A protein surface that mixes exposed aromatic rings with acidic side chains poses a double problem: a binder must cover the nonpolar groups without stripping water from charges it cannot pair. The CTO1 family protein C17G9.12c of Schizosaccharomyces pombe presented such a site, built from helices and neighboring loops, and a series of nanobody variants was ranked against it. Every structure and every verdict on binding here came from computation, not from experiment.

The target sequence was: MLYIVDFDETITTYDTIHLLAEAVNKPEEWSVISDKYWQEYLAWREALPHSTTLTSYLPLLGGSRYLEEASIKRIEKSQYFSGLSEGALDNIVQLITLRAGFVEFINALVPDLRVSKTIFHVLSVNWSARVIEQTLLHHTDLTADLLCVHANDFDFDTSTNTTNGRILARNASSLLMNSTDKVREFRRIVQTDAVSSPLNVVYIGDSPTDFGCLQISPISILMRSNQKYYDILSRFEDVQLVDISEFPVQKAVPGKKIIYTCSDWCAIQKAFLA

The starting nanobody was: QWQLVESGGGLVQAGGSLRLSCTASGFTFSQYAMAWYRQTAGNEREWVAMIGTSGDTTYAKSVKGRFTISRDNAKNTVYLQMNSLKPEDTAVYYCATQRYFNPGMRYAYWGQGTPVTVSS

The predicted pose of the binder on its target:
Amino acid sequence: MLYIVDFDETITTYDTIHLLAEAVNKPEEWSVISDKYWQEYLAWREALPHSTTLTSYLPLLGGSRYLEEASIKRIEKSQYFSGLSEGALDNIVQLITLRAGFVEFINALVPDLRVSKTIFHVLSVNWSARVIEQTLLHHTDLTADLLCVHANDFDFDTSTNTTNGRILARNASSLLMNSTDKVREFRRIVQTDAVSSPLNVVYIGDSPTDFGCLQISPISILMRSNQKYYDILSRFEDVQLVDISEFPVQKAVPGKKIIYTCSDWCAIQKAFLA
Amino acid sequence: QWQLVESGGGLVQAGGSLRLSCTASGFTFSQYAMAWYRQTAGNEREWVAMIGTSGDTTYAKSVKGRFTISRDNAKNTVYLQMNSLKPEDTAVYYCATQRYFNPGMRYAYWGQGTPVTVSS
Repeated sequence: MLYIVDFDETITTYDTIHLLAEAVNKPEEWSVISDKYWQEYLAWREALPHSTTLTSYLPLLGGSRYLEEASIKRIEKSQYFSGLSEGALDNIVQLITLRAGFVEFINALVPDLRVSKTIFHVLSVNWSARVIEQTLLHHTDLTADLLCVHANDFDFDTSTNTTNGRILARNASSLLMNSTDKVREFRRIVQTDAVSSPLNVVYIGDSPTDFGCLQISPISILMRSNQKYYDILSRFEDVQLVDISEFPVQKAVPGKKIIYTCSDWCAIQKAFLA
Repeated sequence: QWQLVESGGGLVQAGGSLRLSCTASGFTFSQYAMAWYRQTAGNEREWVAMIGTSGDTTYAKSVKGRFTISRDNAKNTVYLQMNSLKPEDTAVYYCATQRYFNPGMRYAYWGQGTPVTVSS
């Protein structure tokens, strides 16, 4: 089994990007950046046409690239994330809680990871691959050789051993900002790992940035972090939402993508590892 | 815990006015942008207006020129002045804030809502 998994609100209980901003602790500066992004997001969101299919919805999500790039450029220009030490980033790890059942699931998977019977990747739009890695290494039996994180990361100034304010891609061809970027990197991961083995591919995510990967993955799981995202998918004529307890579905509805749903990792473990 | 409480809704005739209020607690109000949304039965919540931490405002096209958002940081309160009301403005009005943003992801905190009915 090849697992490709989102981080925020899929592995973690809550979004963790806000913890990065709080670690800098300059709320007046952050609010200028945050307000501008929200204004641009609202304008973009209001202009979106109605969609009845996931297939027609996904290109519209890709249209957010300009506002996501503008946000990253504002962050870099302001130097907001300049001057963070490794210790400051590692302190954030202690504030992160994991979704129920994840530690048990991943620790049960470790023996198969060591012999390459299964493979585990994280694919995220998060700004700190380091925080993702340290969170997983701290809370689970994973070792660095068993884990591959595809995300953004803070760049370091080697002369000060602190962050330099830049946000760069890590284990990805370019920055990961939206659903289209995640699909690009999903395909690269599958091409690399599936060439050597007939592994089934599972994508697990919770939000609109995951919807592209949920459409194209052979096995797709929506972690129900927010009823709003479930409701969006449930309206699409080309999607069938099925509780993970019914895995595997014996008869798919023609013309519909099956996306399994669950609220925790205990349900995934029962379906896949029982 | 973050709490938002809306008030000021009611019944009004078309062409009339109402002023909505939302009082916030549990967070440093002046550090967060505030927004108003509205919802009709069977539909998704629709954005109406947003006011930034510096006081700059943005409006949905359907309400621009008729509605005014404002805030009073000393009272932890955001307002929506609604003028020239139309029957299509009939909805439950919610104030909202977002704790943080992430590419493609945002947390939103909502009040319980205040109903507005505009009769023809």

Residues were numbered sequentially along each chain, not by an antibody scheme. At the start, binder Ala33, Ala35, Met50 and Gln98, drawn from all three binding loops (CDR1 to CDR3), surrounded target Trp38. Binder Phe101 lay against target Trp30, Ser34 and Tyr37, while the binder's framework Glu44 paired with target Arg235. Each step altered the template, meaning the best design so far.

The first step swapped threonine 58 to glutamine in CDR2 and methionine 105 to arginine in CDR3, and the variant was predicted to bind far worse. Binder Thr58 had only grazed target Gln39, and Met105 had no steady partner. No reliable pose emerged, and the sparse original contacts did not explain why. Neither swap was kept.

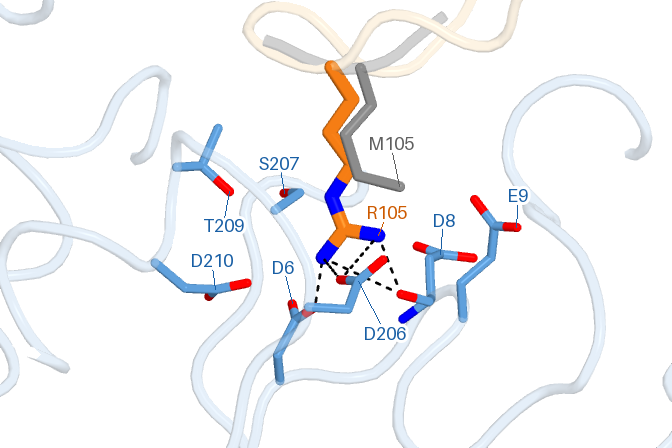
Methionine 105 to arginine near target Asp8, Glu9 and Asp206, with the old side chain gray, the new one orange and target residues blue. Dashes in these pictures mark polar contacts in a single prediction; some don't hold up in repeat predictions, and the text doesn't count them.

Swapping serine 54 to aspartate in CDR2 and phenylalanine 101 to tyrosine in CDR3 left predicted binding about the same. Binder Ser54 had brushed target Asp35, whereas Asp54 formed a salt bridge with target Lys36. Binder Tyr101 kept target Ser34 and Tyr37 but exchanged Trp30 for Trp38. The pose shifted, costing binder Thr53 its hydrogen bond to target Ser31. Gains and losses may have cancelled, and the template stayed.

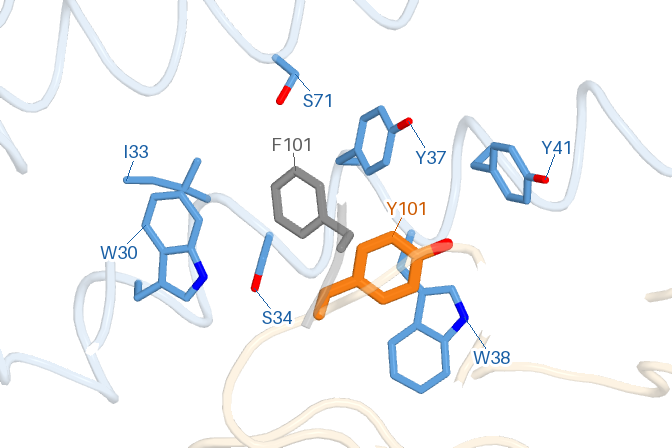
Phenylalanine 101 to tyrosine, with target Trp30, Ser34, Tyr37 and Trp38.

With glycine 104 to tyrosine and methionine 105 to asparagine, both in CDR3, the modelled interface deteriorated sharply. Binder Gly104 had lightly touched target Tyr37, Glu68 and Tyr229, and the variant could not be placed with confidence. A bulky ring may not have fitted there, although the asparagine could also have contributed. Both swaps were dropped.

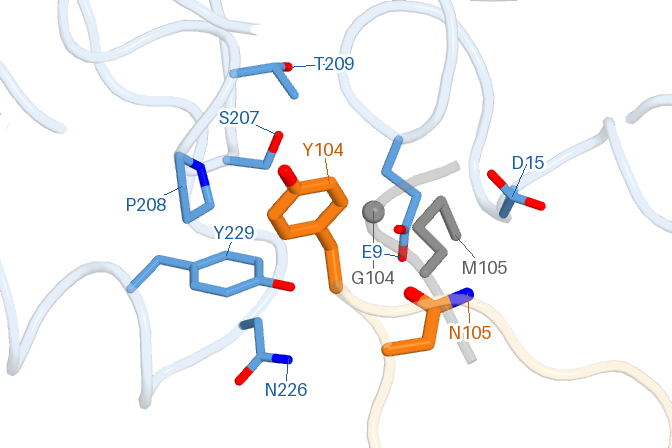
Glycine 104 to tyrosine and methionine 105 to asparagine, with the old binder overlaid on the new pose near target Glu9, Asp15 and Tyr229.

The next step, methionine 105 to lysine with alanine 108 to phenylalanine in CDR3, was predicted to stabilize the complex. Neither original residue had made a steady contact. Binder Lys105 now formed salt bridges with target Glu9 and Asp206, hydrogen-bonded to the backbone of Asp8 and rested on Ser207, placing a positive amine among acidic loops. Binder Phe108 added a ring against target Trp38, and binder Arg106 gained a hydrogen bond to target Tyr37 and contact with Tyr41. Either swap could have supplied the benefit, and both entered the template.

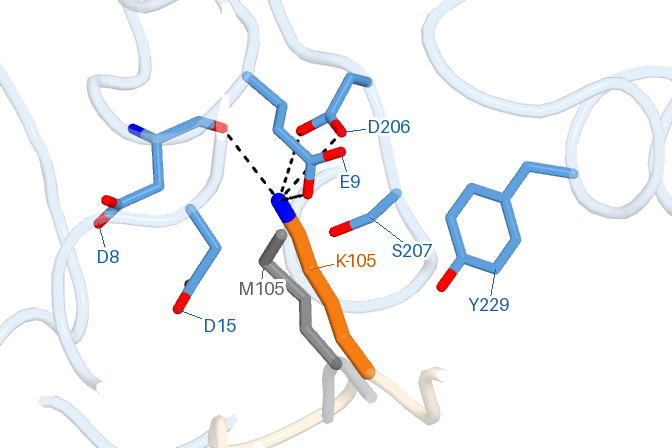
Methionine 105 to lysine, with target Asp8, Glu9, Asp206 and Ser207.

A variant with glutamine 31 to phenylalanine in CDR1 and phenylalanine 101 to methionine was predicted to bind much more weakly. Binder residue 31 moved from target Pro27 to Glu28. In the template, Phe101 had touched target Trp30, Tyr37 and Trp127; Met101 made backbone hydrogen bonds to target Trp30 and Ser34 but no longer reached Trp127. Removing a ring from this aromatic cluster was a plausible cause, though not an isolated one, and the template stood.

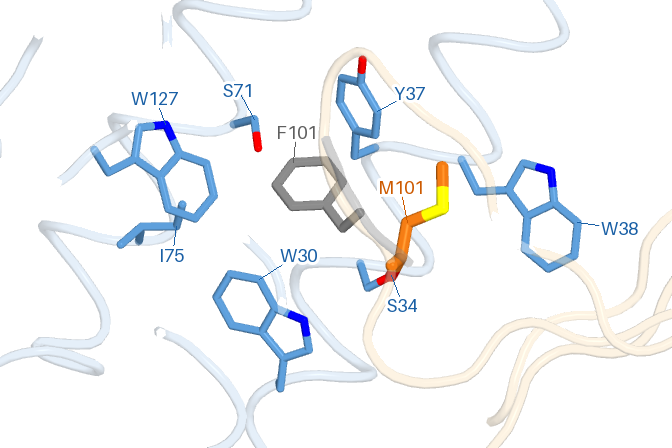
Phenylalanine 101 to methionine, with target Trp30, Tyr37 and Trp127.

Alanine 33 to arginine and alanine 35 to valine, in CDR1, were together expected to hurt severely. Both binder alanines had lain against target Trp38, and the variant had no dependable pose. Their small methyl groups probably left room for the indole ring that larger side chains would deny. The alanines were retained.

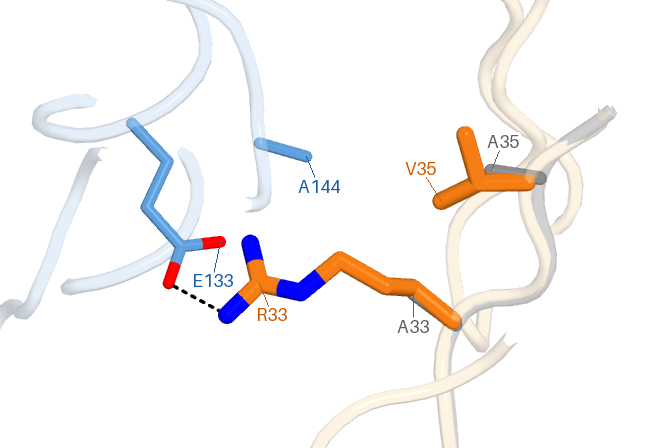
Alanine 33 to arginine and alanine 35 to valine, with the old binder overlaid on the new pose near target Glu133 and Ala144.

The single swap of glycine 52 to arginine in CDR2 was predicted to destabilize the complex greatly. Binder Gly52 had just reached target Asp35, so a positive charge might have seemed complementary, yet no trustworthy pose resulted. The position probably lacked room for arginine or needed glycine's backbone freedom, and the swap was discarded.

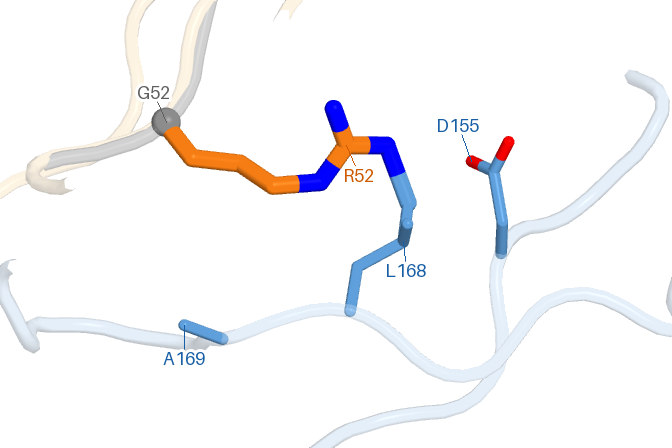
Glycine 52 to arginine, with the old binder overlaid on the new pose near target Asp155, Leu168 and Ala169.

Changing methionine 50 to valine, also in CDR2, gave a design predicted to bind far worse. Binder Met50 had stretched across target Asp35, Trp38, Gln39 and Leu42, along one face of a helix, and with valine the binder's placement became uncertain. Valine is nonpolar too, but short and branched, which suggested that reach mattered. The template was unchanged.

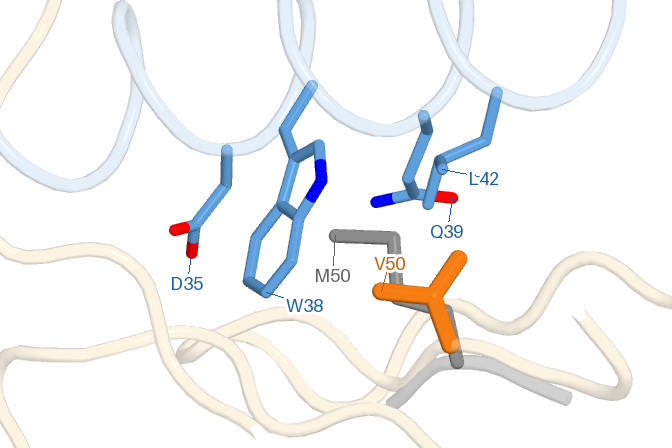
Methionine 50 to valine, with target Asp35, Trp38, Gln39 and Leu42.

Glycine 104 to lysine, made alone, was expected to hurt badly. Binder Gly104 had skimmed target Tyr37, Glu68, Pro208 and Thr209, and despite the nearby acid the lysine variant found no convincing pose. Together with the earlier tyrosine, this suggested a tight space or a backbone turn suited to glycine, which stayed.

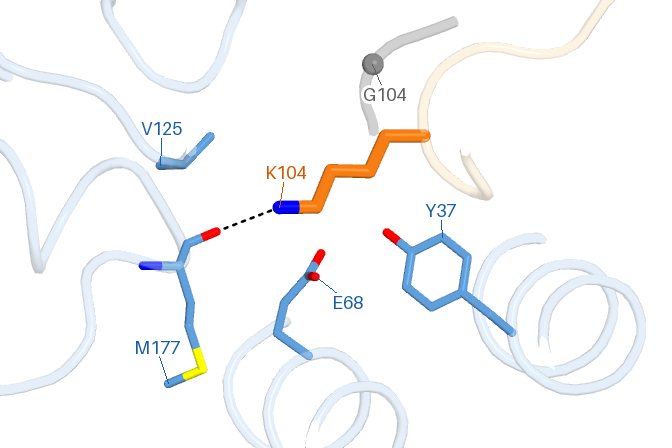
Glycine 104 to lysine, with the old binder overlaid on the new pose near target Tyr37, Glu68, Val125 and Met177.

When phenylalanine 101 to tryptophan was combined with arginine 106 to histidine in CDR3, the modelled interface improved greatly. Binder Trp101 kept target Trp30, Tyr37 and Trp127, and added both packing and a hydrogen bond with Ser34. Binder His106 still lay against target Tyr37 and Tyr41, though without arginine's hydrogen bond. The larger indole, which carries a hydrogen-bond donor, offered a likely explanation, but the swaps were not tested apart. Both were carried forward.

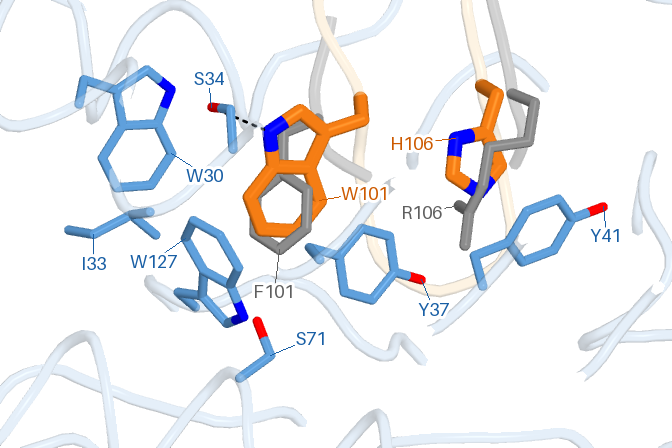
Phenylalanine 101 to tryptophan and arginine 106 to histidine, with target Trp30, Ser34, Tyr37, Tyr41 and Trp127.

After methionine 50 to phenylalanine and asparagine 102 to glycine in CDR3, the nanobody was predicted to bind slightly more tightly. Binder Phe50 covered the same helical patch as methionine, now with a rigid ring. Binder Gly102 gave up asparagine's hydrogen bond to target Asp15 and only grazed Ile17 and Tyr37. Meanwhile, binder Trp101 reached target Ile33, and binder Glu44 gained a salt bridge with target Arg45. These gains may have narrowly outweighed the loss, and the pair joined the template.

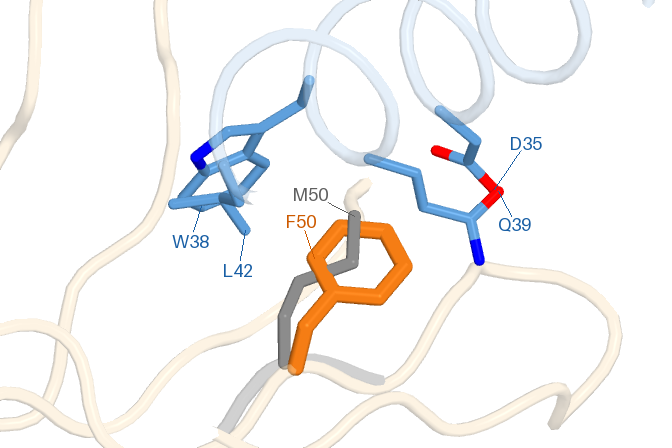
Methionine 50 to phenylalanine, with target Asp35, Trp38, Gln39 and Leu42.

Two CDR3 swaps, alanine 96 to methionine and tryptophan 101 to methionine, were predicted to destabilize the complex strongly. Binder Met96 pressed on target Trp38, which alanine had hardly reached. Binder Met101, however, left the aromatic cluster for target His18, while binder Tyr100 moved from His18 onto target Trp30 and Ser34. This rearrangement again pointed to a need for a ring at position 101, and neither swap was adopted.

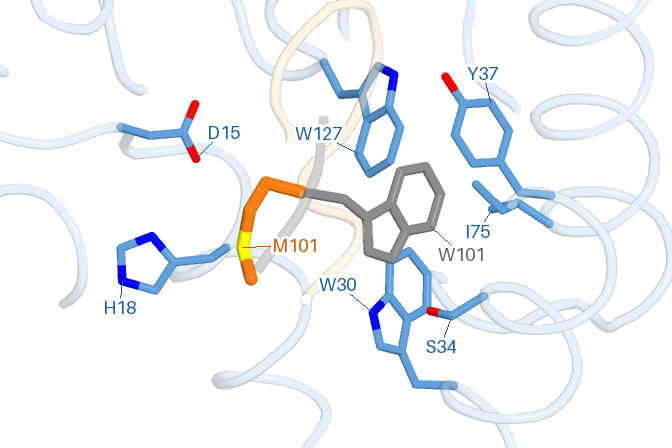
Tryptophan 101 to methionine, with target His18, Trp30, Ser34, Tyr37 and Trp127.

Phenylalanine 50 to arginine with histidine 106 to valine produced a variant predicted to bind far more weakly. Binder Arg50 formed a salt bridge with target Asp35 but lost contact with Trp38, while Val106 retained target Tyr37 and Tyr41. Binder Thr53 also lost its backbone hydrogen bond to target Asp35. The new charge pair apparently could not repay these losses, although valine may have shared the blame. The template was kept.

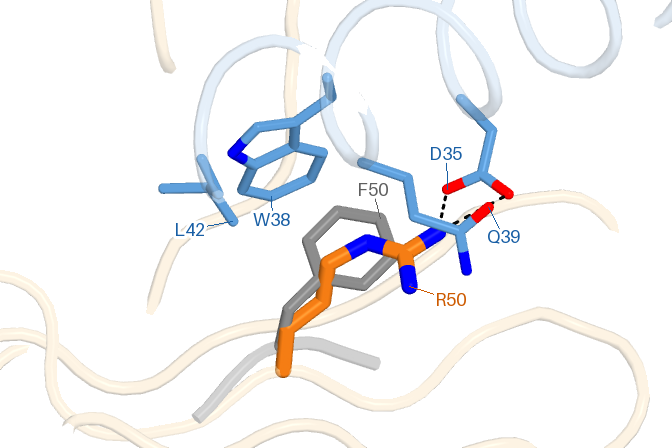
Phenylalanine 50 to arginine, with target Asp35, Trp38, Gln39 and Leu42.

On swapping phenylalanine 50 to histidine and CDR3 tyrosine 100 to methionine, the modelled interface deteriorated steeply. Binder His50 kept target Trp38, Gln39 and Leu42 but not Asp35, Met100 still touched target His18, and binder Glu44 lost target Arg45. These modest changes did not fully explain the result. A smaller, more polar ring at 50 or the missing ring at 100 might have been responsible, and both swaps were set aside.

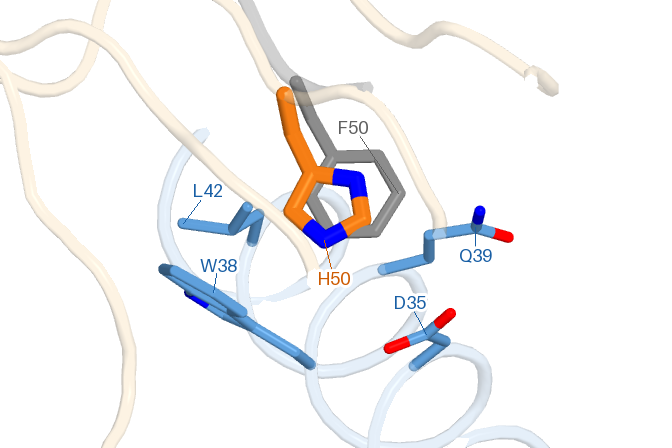
Phenylalanine 50 to histidine, with target Asp35, Trp38, Gln39 and Leu42.

The best design overall carried Phe50, Trp101, Gly102, Lys105, His106 and Phe108. It was predicted to bind far better than the start, with a confidently modelled interface.

Its sequence was: QWQLVESGGGLVQAGGSLRLSCTASGFTFSQYAMAWYRQTAGNEREWVAFIGTSGDTTYAKSVKGRFTISRDNAKNTVYLQMNSLKPEDTAVYYCATQRYWGPGKHYFYWGQGTPVTVSS

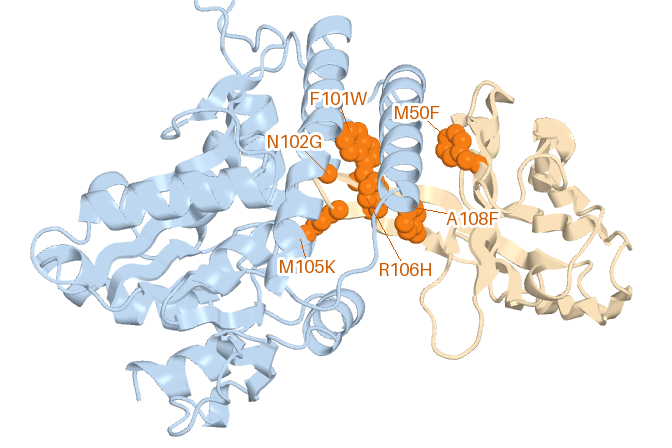
The whole final complex, with the target pale blue, the binder pale orange and side chains that differ from the start as orange spheres.

Against this target, the predictions favored an aromatic ring at binder position 101, with tryptophan in the best designs, seated among target Trp30, Tyr37 and Trp127. Around target Trp38 they favored phenylalanine or methionine at binder position 50 and small residues at 33 and 35. They also favored binder Lys105, which met target Glu9 and Asp206, together with binder Phe108 against that same Trp38. Because the accepted swaps came in pairs, their individual shares remained uncertain.

The clearest things to avoid, in the predictions, were long charged side chains in place of binder Gly52 or Gly104 and a short, branched one at 50. Paired swaps also argued against polar residues at 50 and methionine at 101. A nearby target acid did not by itself justify a positive charge: the favored designs placed one where it appeared to have room and left the aromatic packing intact.